Interviewer: A methionine in a loop near the target's C-terminus lies among side chains from both chains of an antibody Fv. The target is a DUF4406 domain-containing protein from Bacillota: MKVYLAGKITGDPNYREKFAAAVKKLEERAGVTVISPAVTPEGLKKADYMRICFAMLESADAAVFLPDWEDSPGAQLEKHWCEYVGKKMVFLMEGAE

The starting Fv is: VH: EVQLVQSGAEVKKPGSSVKVSCKASGYTFTDYAMHWVRQAPGQGLEWIGEINPVLEIAKYNQKFKDRATLTVDKSTSTAYMELSSLRSEDTAVYYCARLLVPIGYYVLDVWGQGTLVTVSS VL: DIQMTQSPSSVSASVGDRVTITCKASQSVGGYLAWYQQKPGKSPKLLIYKGNNRASGVPSRFSDSGSGTDFTLTISSLQPEDFATYFCQQSRRPPFTFGGGTKVEIK

The predicted pose of the binder on its target:
């Protein structure tokens, strides 16, 4: 099962650690592979980020939203896209197991 | 028609455990998170936790985290709530409820009929 | 935890009256508040959520106002079928907490 990880990157100086921790936790589950936008190069225009991230999102079977996703305009767009096309979504809460 | 049908009432002794089932029908089970809420007689509502059926990820109200266990069986579209170390104050109606649309508003649009759990010595 | 304080605990009113129920959060929940109706012996039923969105089949006489910490449910013209207990719930962050309820009785 492939999952795309959505959450706040812009404006979070610790986003690499945040996404890496979430990847590690999710991949402990058997048969789960995480596609993370945190590997995308810094310094891209917003539109370039979104084109790359939508390609990653569409390659996944489901999207997993980090607790801070509402603070991210990009994650909000991804959430609306998932609603429109019927892609499965999982919303993580802080302290979720 | 979307329905959540819960298991029947239970009478339990202090110190024991109870496992309540919630069978979903009329929708794609894996598209919606399942919540559990309880209501003591004549009292308000208390949130127990949420389970996401896709990755089977649960989040608990800290009050219950050491005693509550939420699980799902995707093959039967059934959610379960187990509460251990029961006390008389756990006497309540236990509800399963579906999250409204898979969007993070945490609002509950479809509720099961409730399961009365009575804990008496 | 966000505490939800609901008032009054009960109200008696006549058919056609305007009824208001208030809900106060111990910290801001933005617009993330829901209202539920519960009739005796029945499960709660969603009425309104985030920004005055009515659930399917809920009459327009039910409305919500407020934001942040102070919210009001209004029944603009009370009907006999509105006899019930009403609960607010903050839907901003876990643990999702409910108000203590308001019992609406028809005179």
């Amino acid at each position: 099962m492939k999952v795309y990880l959505a959450g706040k990157i812009t404006g979070d100086p610790n986003y690499r650690e945040k996404f890496a921790a979430a990847v590690k936790k999710l991949e402990e589950r058997a048969g789960v592979t995480v596609i993370s936008p945190a590997v995308t190069p810094e310094g891209l225009k917003k539109a370039d980020y979104m084109r790359i991230c939508f390609a990653m999102l569409e390659s996944a079977d489901a999207a997993v939203f980090l607790p801070d996703w509402e603070d991210s305009p990009g994650a909000q767009l991804e959430k609306h896209w998932c609603e429109y096309v019927g892609k499965k979504m999982v919303f993580l809460m802080e302290g979720a197991e | 028609e979307v329905q959540l049908v819960q298991s029947g009432a239970e009478v339990k002794k202090p110190g024991s455990s109870v496992k309540v089932s919630c069978k979903a029908s009329g929708y794609t089970f894996t598209d919606y998170a399942m919540h559990w809420v309880r209501q003591a007689p004549g009292q308000g509502l208390e949130w127990i936790g949420e389970i996401n059926p896709v990755l089977e990820i649960a989040k608990y109200n800290q009050k219950f985290k050491d005693r509550a266990t939420l699980t799902v069986d995707k093959s039967t579209s059934t959610a379960y709530m187990e509460l251990s170390s029961l006390r008389s104050e756990d006497t309540a109606v236990y509800y399963c409820a579906r999250l409204l649309v898979p969007i993070g508003y945490y609002v509950l649009d479809v509720w099961g009929q409730g399961t009365l759990v009575t804990v008496s010595s | 935890d966000i505490q939800m304080t609901q008032s009054p605990s009960s109200v008696s009113a006549s058919v056609g009256d305007r009824v208001t129920i208030t809900c106060k959060a111990s910290q801001s929940v933005g617009g993330y508040l829901a209202w539920y109706q519960q009739k005796p012996g029945k499960s709660p039923k969603l009425l309104i959520y985030k920004g005055n969105n009515r659930a399917s089949g809920v009459p327009s006489r039910f409305s919500d106002s407020g934001s942040g910490t102070d919210f009001t449910l209004t029944i603009s013209s009370l009907q006999p079928e509105d006899f019930a207990t009403y609960f607010c719930q903050q839907s901003r962050r876990p643990p999702f907490t409910f108000g203590g309820g308001t019992k609406v009785e028809i005179k």

What holds them together?

Designer: That methionine, target Met93, meets heavy-chain Trp47, Glu50, Lys59 and Tyr106, and light-chain Pro94 and Phe96. CDR-H2 covers target Met1 and Val90. Numbering is sequential along each chain. All structures and outcomes here come from computation, not experiment. Each mutant is compared with the reference, the best design so far.

Interviewer: Do heavy-chain p.His35Trp and p.Ile103His together improve binding?

Designer: No, predicted binding is far worse. His35 in CDR-H1 only grazes target Met93, as Ile103 in CDR-H3 does target Lys79 and Phe91. The mutant has no reliable pose, and those faint contacts don't explain the drop.

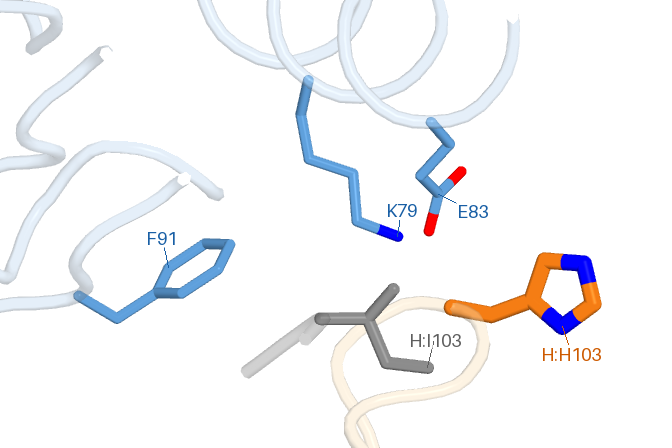
Heavy-chain p.Ile103His is overlaid on the reference pose, old side chain gray and new orange, with target Lys79, Glu83 and Phe91 blue. In every panel, a dashed line is a polar contact in that particular model; a bond that most other predictions lack is treated as absent in the text.

Interviewer: Is heavy-chain p.Asn52Phe enhancing, neutral or detrimental?

Designer: Detrimental, by prediction. Asn52 in CDR-H2 rests against target Val90. A phenyl ring may be too bulky there, though the mutant cannot be placed with confidence.

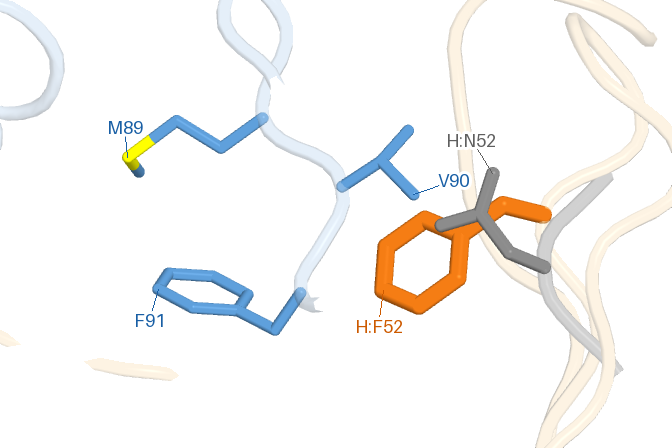
Heavy-chain p.Asn52Phe appears with target Met89, Val90 and Phe91.

Interviewer: Does heavy-chain p.Asn52Tyr with p.Leu55Ile make a weaker binder?

Designer: Yes, far weaker in the model, with no dependable pose. In the reference, both CDR-H2 residues touch target Val90, and Leu55 also reaches target Met1. A large ring and a branch nearer the backbone could each disturb that fit.

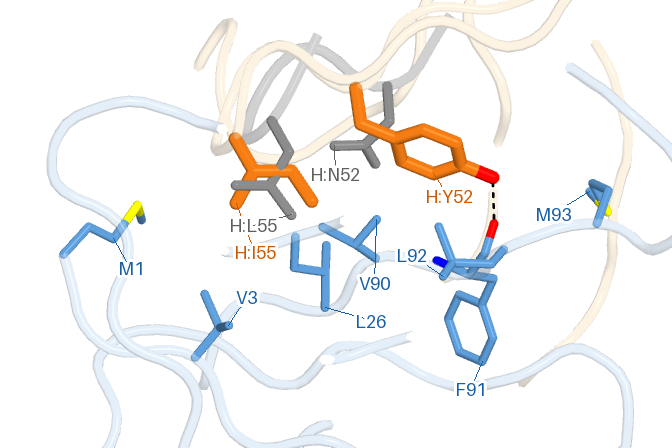
Heavy-chain p.Asn52Tyr and p.Leu55Ile appear with target Met1, Val3 and Val90.

Interviewer: With heavy-chain p.Ile57Arg, is the binder less sticky?

Designer: Yes, it is predicted to be much less sticky. Ile57 in CDR-H2 lies against target Arg29 and Leu92. The new pose is uncertain, but arginine plausibly spoils that packing and brings like charges together.

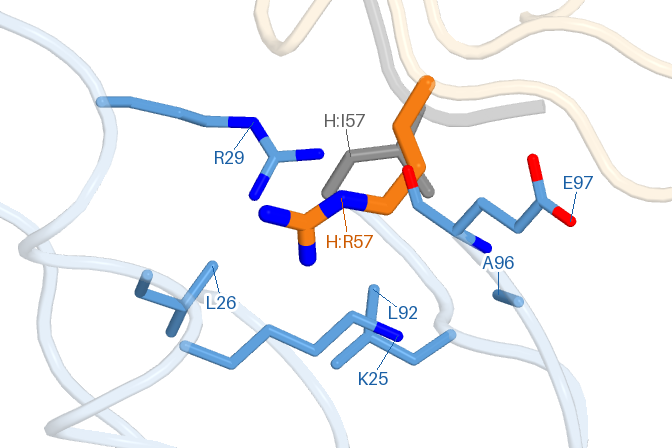
Heavy-chain p.Ile57Arg is overlaid on the reference pose beside target Arg29 and Leu92.

Interviewer: Is heavy-chain p.Pro102Lys with p.Val107Ser favourable?

Designer: It is computed to be neutral, so the reference stays. Neither original CDR-H3 residue holds a steady contact. Lys102 brushes target Trp69, Glu70 and Lys79, while Ser107 stays unengaged. Contacts appear elsewhere, including heavy-chain Ile103 against target Trp69, without net benefit.

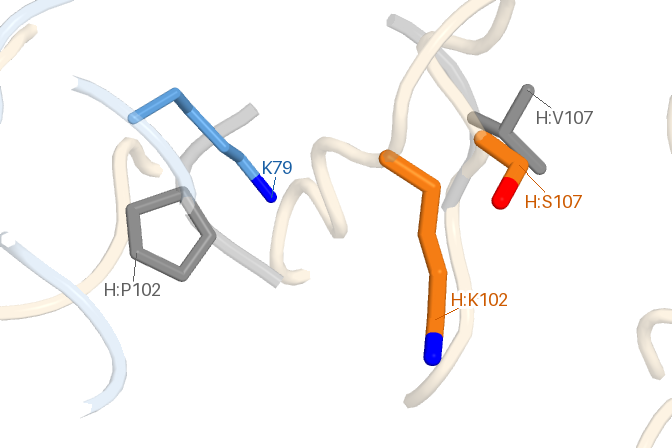
Heavy-chain p.Pro102Lys and p.Val107Ser appear with target Lys79, the reference overlaid on the new pose.

Interviewer: Does heavy-chain p.Lys59Phe bind better?

Designer: No, predicted binding stays about the same. Lys59 in CDR-H2 lies along target Met93 and Ala96 and hydrogen-bonds to the target Glu94 backbone. Phenylalanine loses that bond but extends the packing to target Leu92, apparently an even trade.

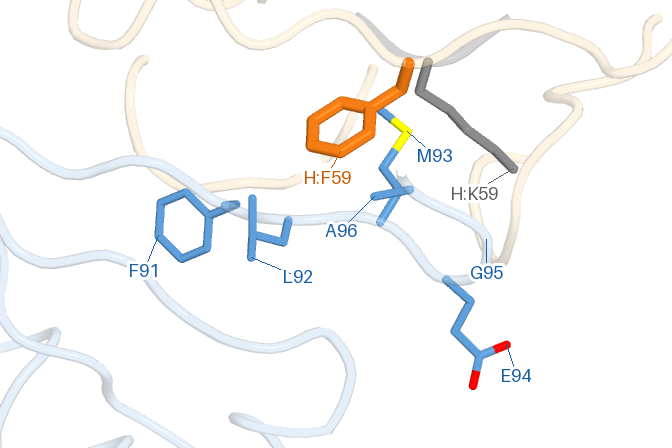
Heavy-chain p.Lys59Phe appears with target Leu92, Met93, Glu94 and Ala96.

Interviewer: How would you classify heavy-chain p.Asn52Phe with p.Ile57Val?

Designer: Strongly detrimental in the prediction, with no trustworthy pose. The drop exceeds that of p.Asn52Phe alone, suggesting that valine adds a cost, perhaps by reaching target Arg29 and Leu92 less well.

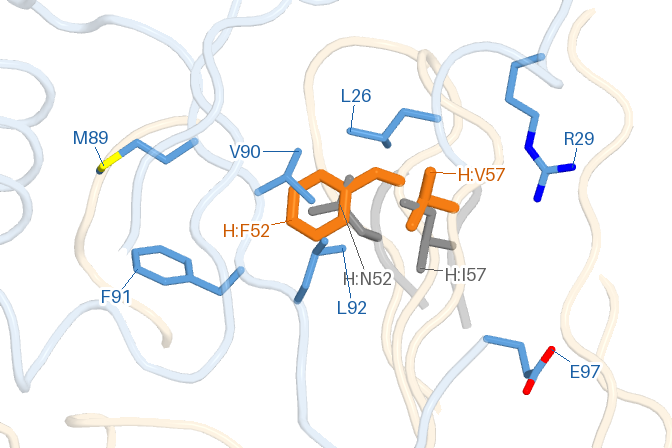
Heavy-chain p.Asn52Phe and p.Ile57Val appear with target Arg29, Val90 and Leu92.

Interviewer: Does heavy-chain p.Ile57Leu weaken binding?

Designer: Yes, modelled binding is weaker, and the pose is unresolved. Leucine matches isoleucine in size and greasiness but branches differently, so the surface at target Arg29 and Leu92 seems to select for shape.

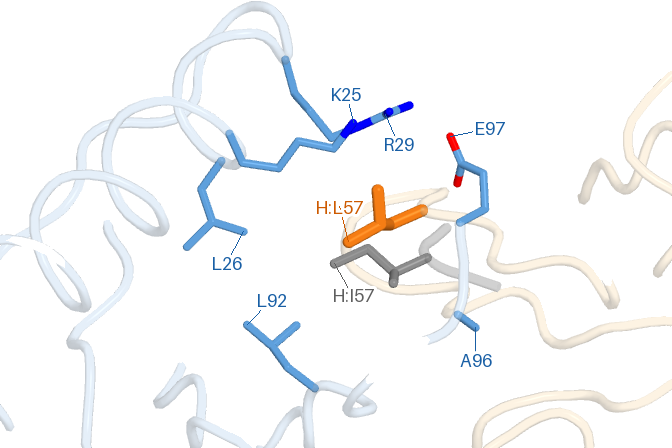
Heavy-chain p.Ile57Leu appears with target Leu26, Arg29 and Leu92.

Interviewer: Do heavy-chain p.Asp31Glu and p.Glu50Leu reduce stickiness?

Designer: Yes, the mutant is expected to be less sticky. Asp31 in CDR-H1 forms a salt bridge with target Lys88, and Glu50 in CDR-H2 borders target Met93. A longer acid might misalign the bridge, or leucine might fit poorly, but no clear pose settles it.

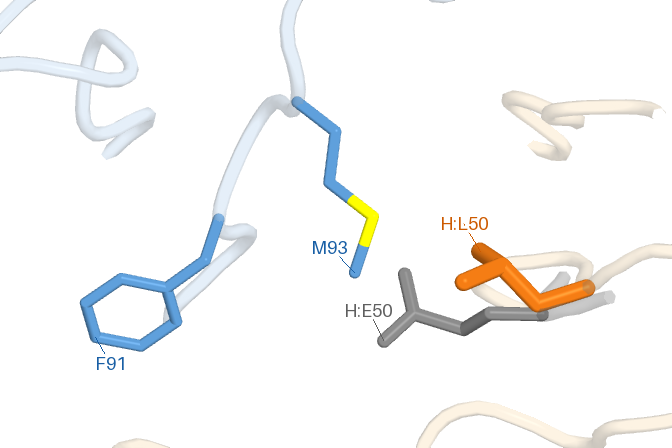
Heavy-chain p.Glu50Leu appears with target Phe91 and Met93.

Interviewer: Is heavy-chain p.Pro102Gly with p.Ile103Tyr a favourable change?

Designer: Yes, it is predicted to be favourable, and this mutant becomes the reference. Where Ile103 only skims the target, Tyr103 settles against target Glu70 and Gln76. Gly102 makes little contact but may free the loop. Heavy-chain Gly104 gains a backbone hydrogen bond to target Glu70, and heavy-chain Tyr106 leaves target Met93 to hydrogen-bond with target Trp69. Neither edit can be credited alone.

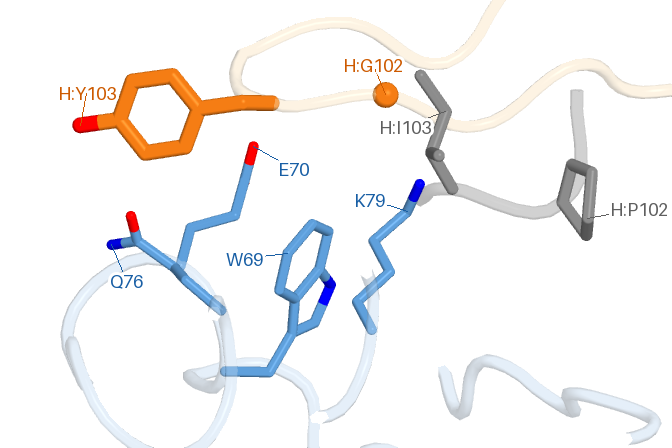
Heavy-chain p.Pro102Gly and p.Ile103Tyr appear with target Trp69, Glu70, Gln76 and Lys79, the earlier binder overlaid on the new pose.

Interviewer: Does heavy-chain p.Tyr103Arg with light-chain p.Tyr32Val improve binding?

Designer: No, computed binding is about level, and neither is kept. Arg103 touches and hydrogen-bonds to target Gln76. Val32 in CDR-L1 gives up tyrosine's hydrogen bond and packing with target Glu70. The effects could be small or could cancel.

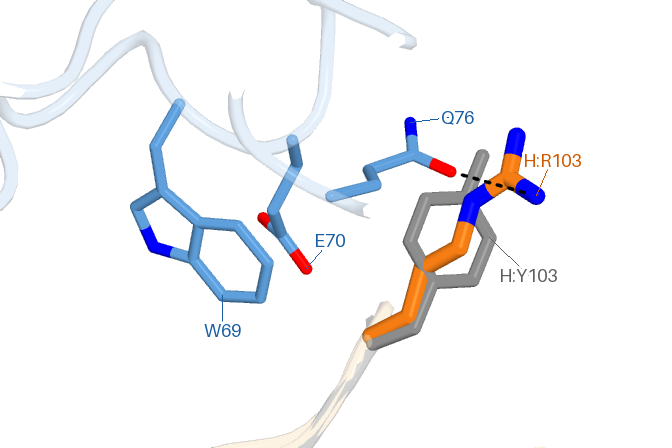
Heavy-chain p.Tyr103Arg appears with target Trp69, Glu70 and Gln76.

Interviewer: Is heavy-chain p.Val54Leu enhancing, neutral or detrimental?

Designer: Neutral in the model, so valine stays. Leucine keeps this CDR-H2 position's contacts with target Met1 and Val90 and adds target Lys88. Heavy-chain Leu55 loses touch with target Val3, possibly offsetting the gain.

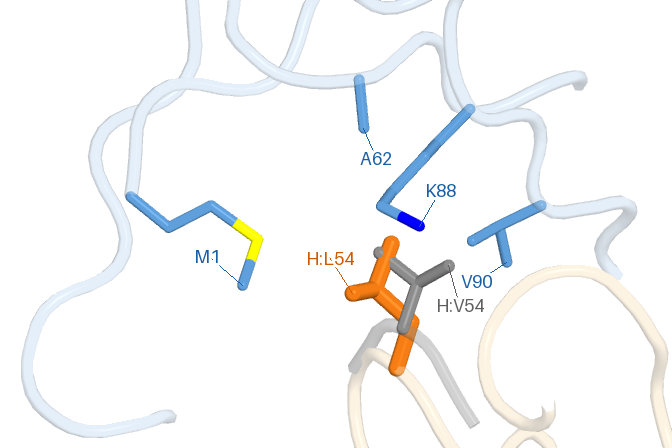
Heavy-chain p.Val54Leu appears with target Met1, Lys88 and Val90.

Interviewer: Does light-chain p.Tyr32Arg make a weaker binder?

Designer: It is predicted to be stronger, in fact, and becomes the reference. Tyrosine's hydrogen bond and packing with target Glu70 give way to a salt bridge, so a positive charge seems to suit this spot. Heavy-chain Tyr103 also shifts from target Glu70 onto target Trp69 and Lys79, and hydrogen-bonds to the target His80 backbone.

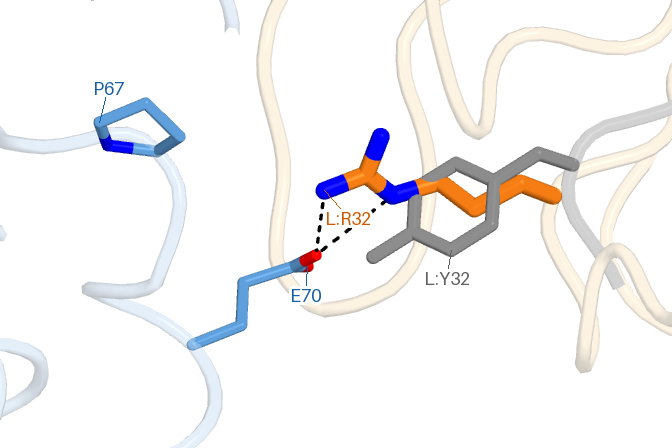
Light-chain p.Tyr32Arg appears with target Pro67 and Glu70.

Interviewer: With heavy-chain p.Tyr103Trp and p.Tyr106Phe, is the binder less sticky?

Designer: Yes, far less, by prediction. Trp103 covers much the same surface but lacks tyrosine's hydrogen bonds to target His80 and Glu83. Phe106, having no hydroxyl, loses the bond to target Trp69 and moves against target Met93, which heavy-chain Trp47 no longer touches. Either edit could be responsible.

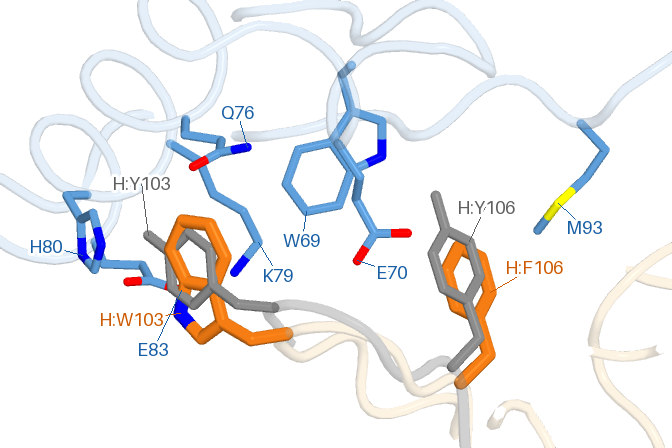
Heavy-chain p.Tyr103Trp and p.Tyr106Phe appear with target Trp69, His80, Glu83 and Met93.

Interviewer: Is heavy-chain p.Lys59Leu with p.Tyr106Lys favourable?

Designer: No, it is computed to be highly unfavourable. Leu59 keeps its packing but drops a hydrogen bond to the target Gly95 backbone. Lys106 trades the bond with target Trp69 for contact with target Met93, which loses heavy-chain Trp47 and light-chain Pro94. The salt bridge from light-chain Arg93 to target Glu94 also goes. Both mutants replacing Tyr106 fall sharply, which implicates it without isolating it.

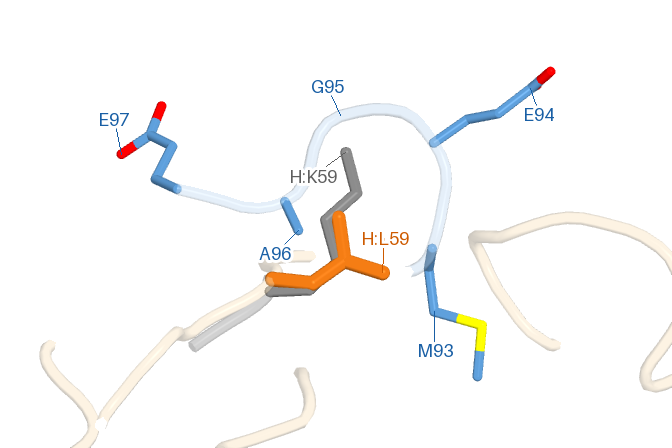
Heavy-chain p.Lys59Leu appears with target Met93, Gly95 and Ala96.

Interviewer: Does heavy-chain p.Tyr103Phe bind better?

Designer: No, predicted binding is about the same, and tyrosine stays. Phenylalanine loses the hydrogen bonds to target His80 and Glu83 but lies against target Trp69, Gln76, Lys79 and His80. The hydroxyl therefore seems dispensable.

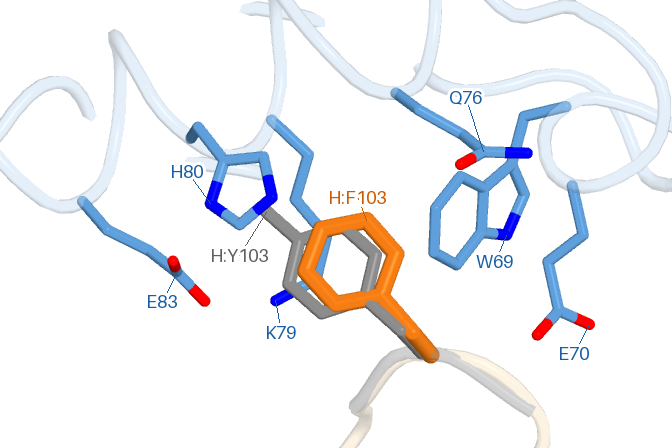
Heavy-chain p.Tyr103Phe appears with target Trp69, Gln76, Lys79 and His80.

Interviewer: Which design ranks highest overall?

Designer: The one carrying heavy-chain p.Pro102Gly and p.Ile103Tyr with light-chain p.Tyr32Arg. It is predicted to bind far better than the start, with moderate confidence in its interface: VH: EVQLVQSGAEVKKPGSSVKVSCKASGYTFTDYAMHWVRQAPGQGLEWIGEINPVLEIAKYNQKFKDRATLTVDKSTSTAYMELSSLRSEDTAVYYCARLLVGYGYYVLDVWGQGTLVTVSS VL: DIQMTQSPSSVSASVGDRVTITCKASQSVGGRLAWYQQKPGKSPKLLIYKGNNRASGVPSRFSDSGSGTDFTLTISSLQPEDFATYFCQQSRRPPFTFGGGTKVEIK

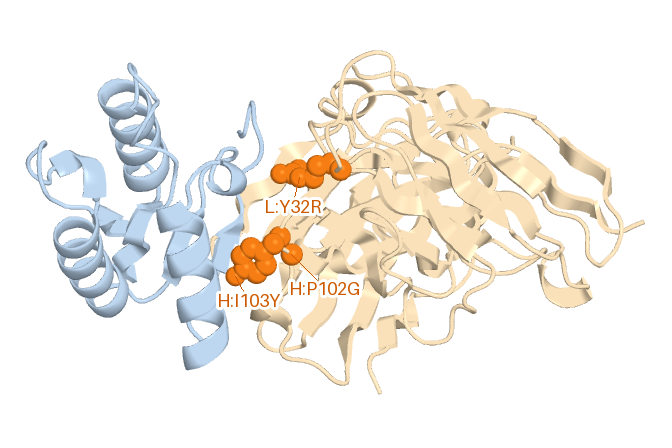
The final complex shows the target pale blue and the binder pale orange, with side chains that differ from the start as orange spheres.

Interviewer: What does this target want from a binder?

Designer: The predictions favor opposite charges facing target Glu70 and Lys88, supplied by light-chain Arg32 and heavy-chain Asp31. They also favor keeping target Met93 surrounded by heavy-chain Trp47, Glu50 and Lys59 and light-chain Pro94 and Phe96, with phenylalanine tolerated at heavy-chain 59.

In CDR-H3, they favor Gly102 together with tyrosine or phenylalanine at 103, against the target's helical surface, and Tyr106 bonded to target Trp69. In CDR-H2, they favor a close fit around target Met1, Arg29 and Val90, using compact Asn52, valine or leucine at 54, Leu55 and Ile57.

On the heavy chain, they argue against aromatic rings at 52 and substitutes for Ile57. Replacing Tyr106 also looks risky, though that evidence comes only from paired edits.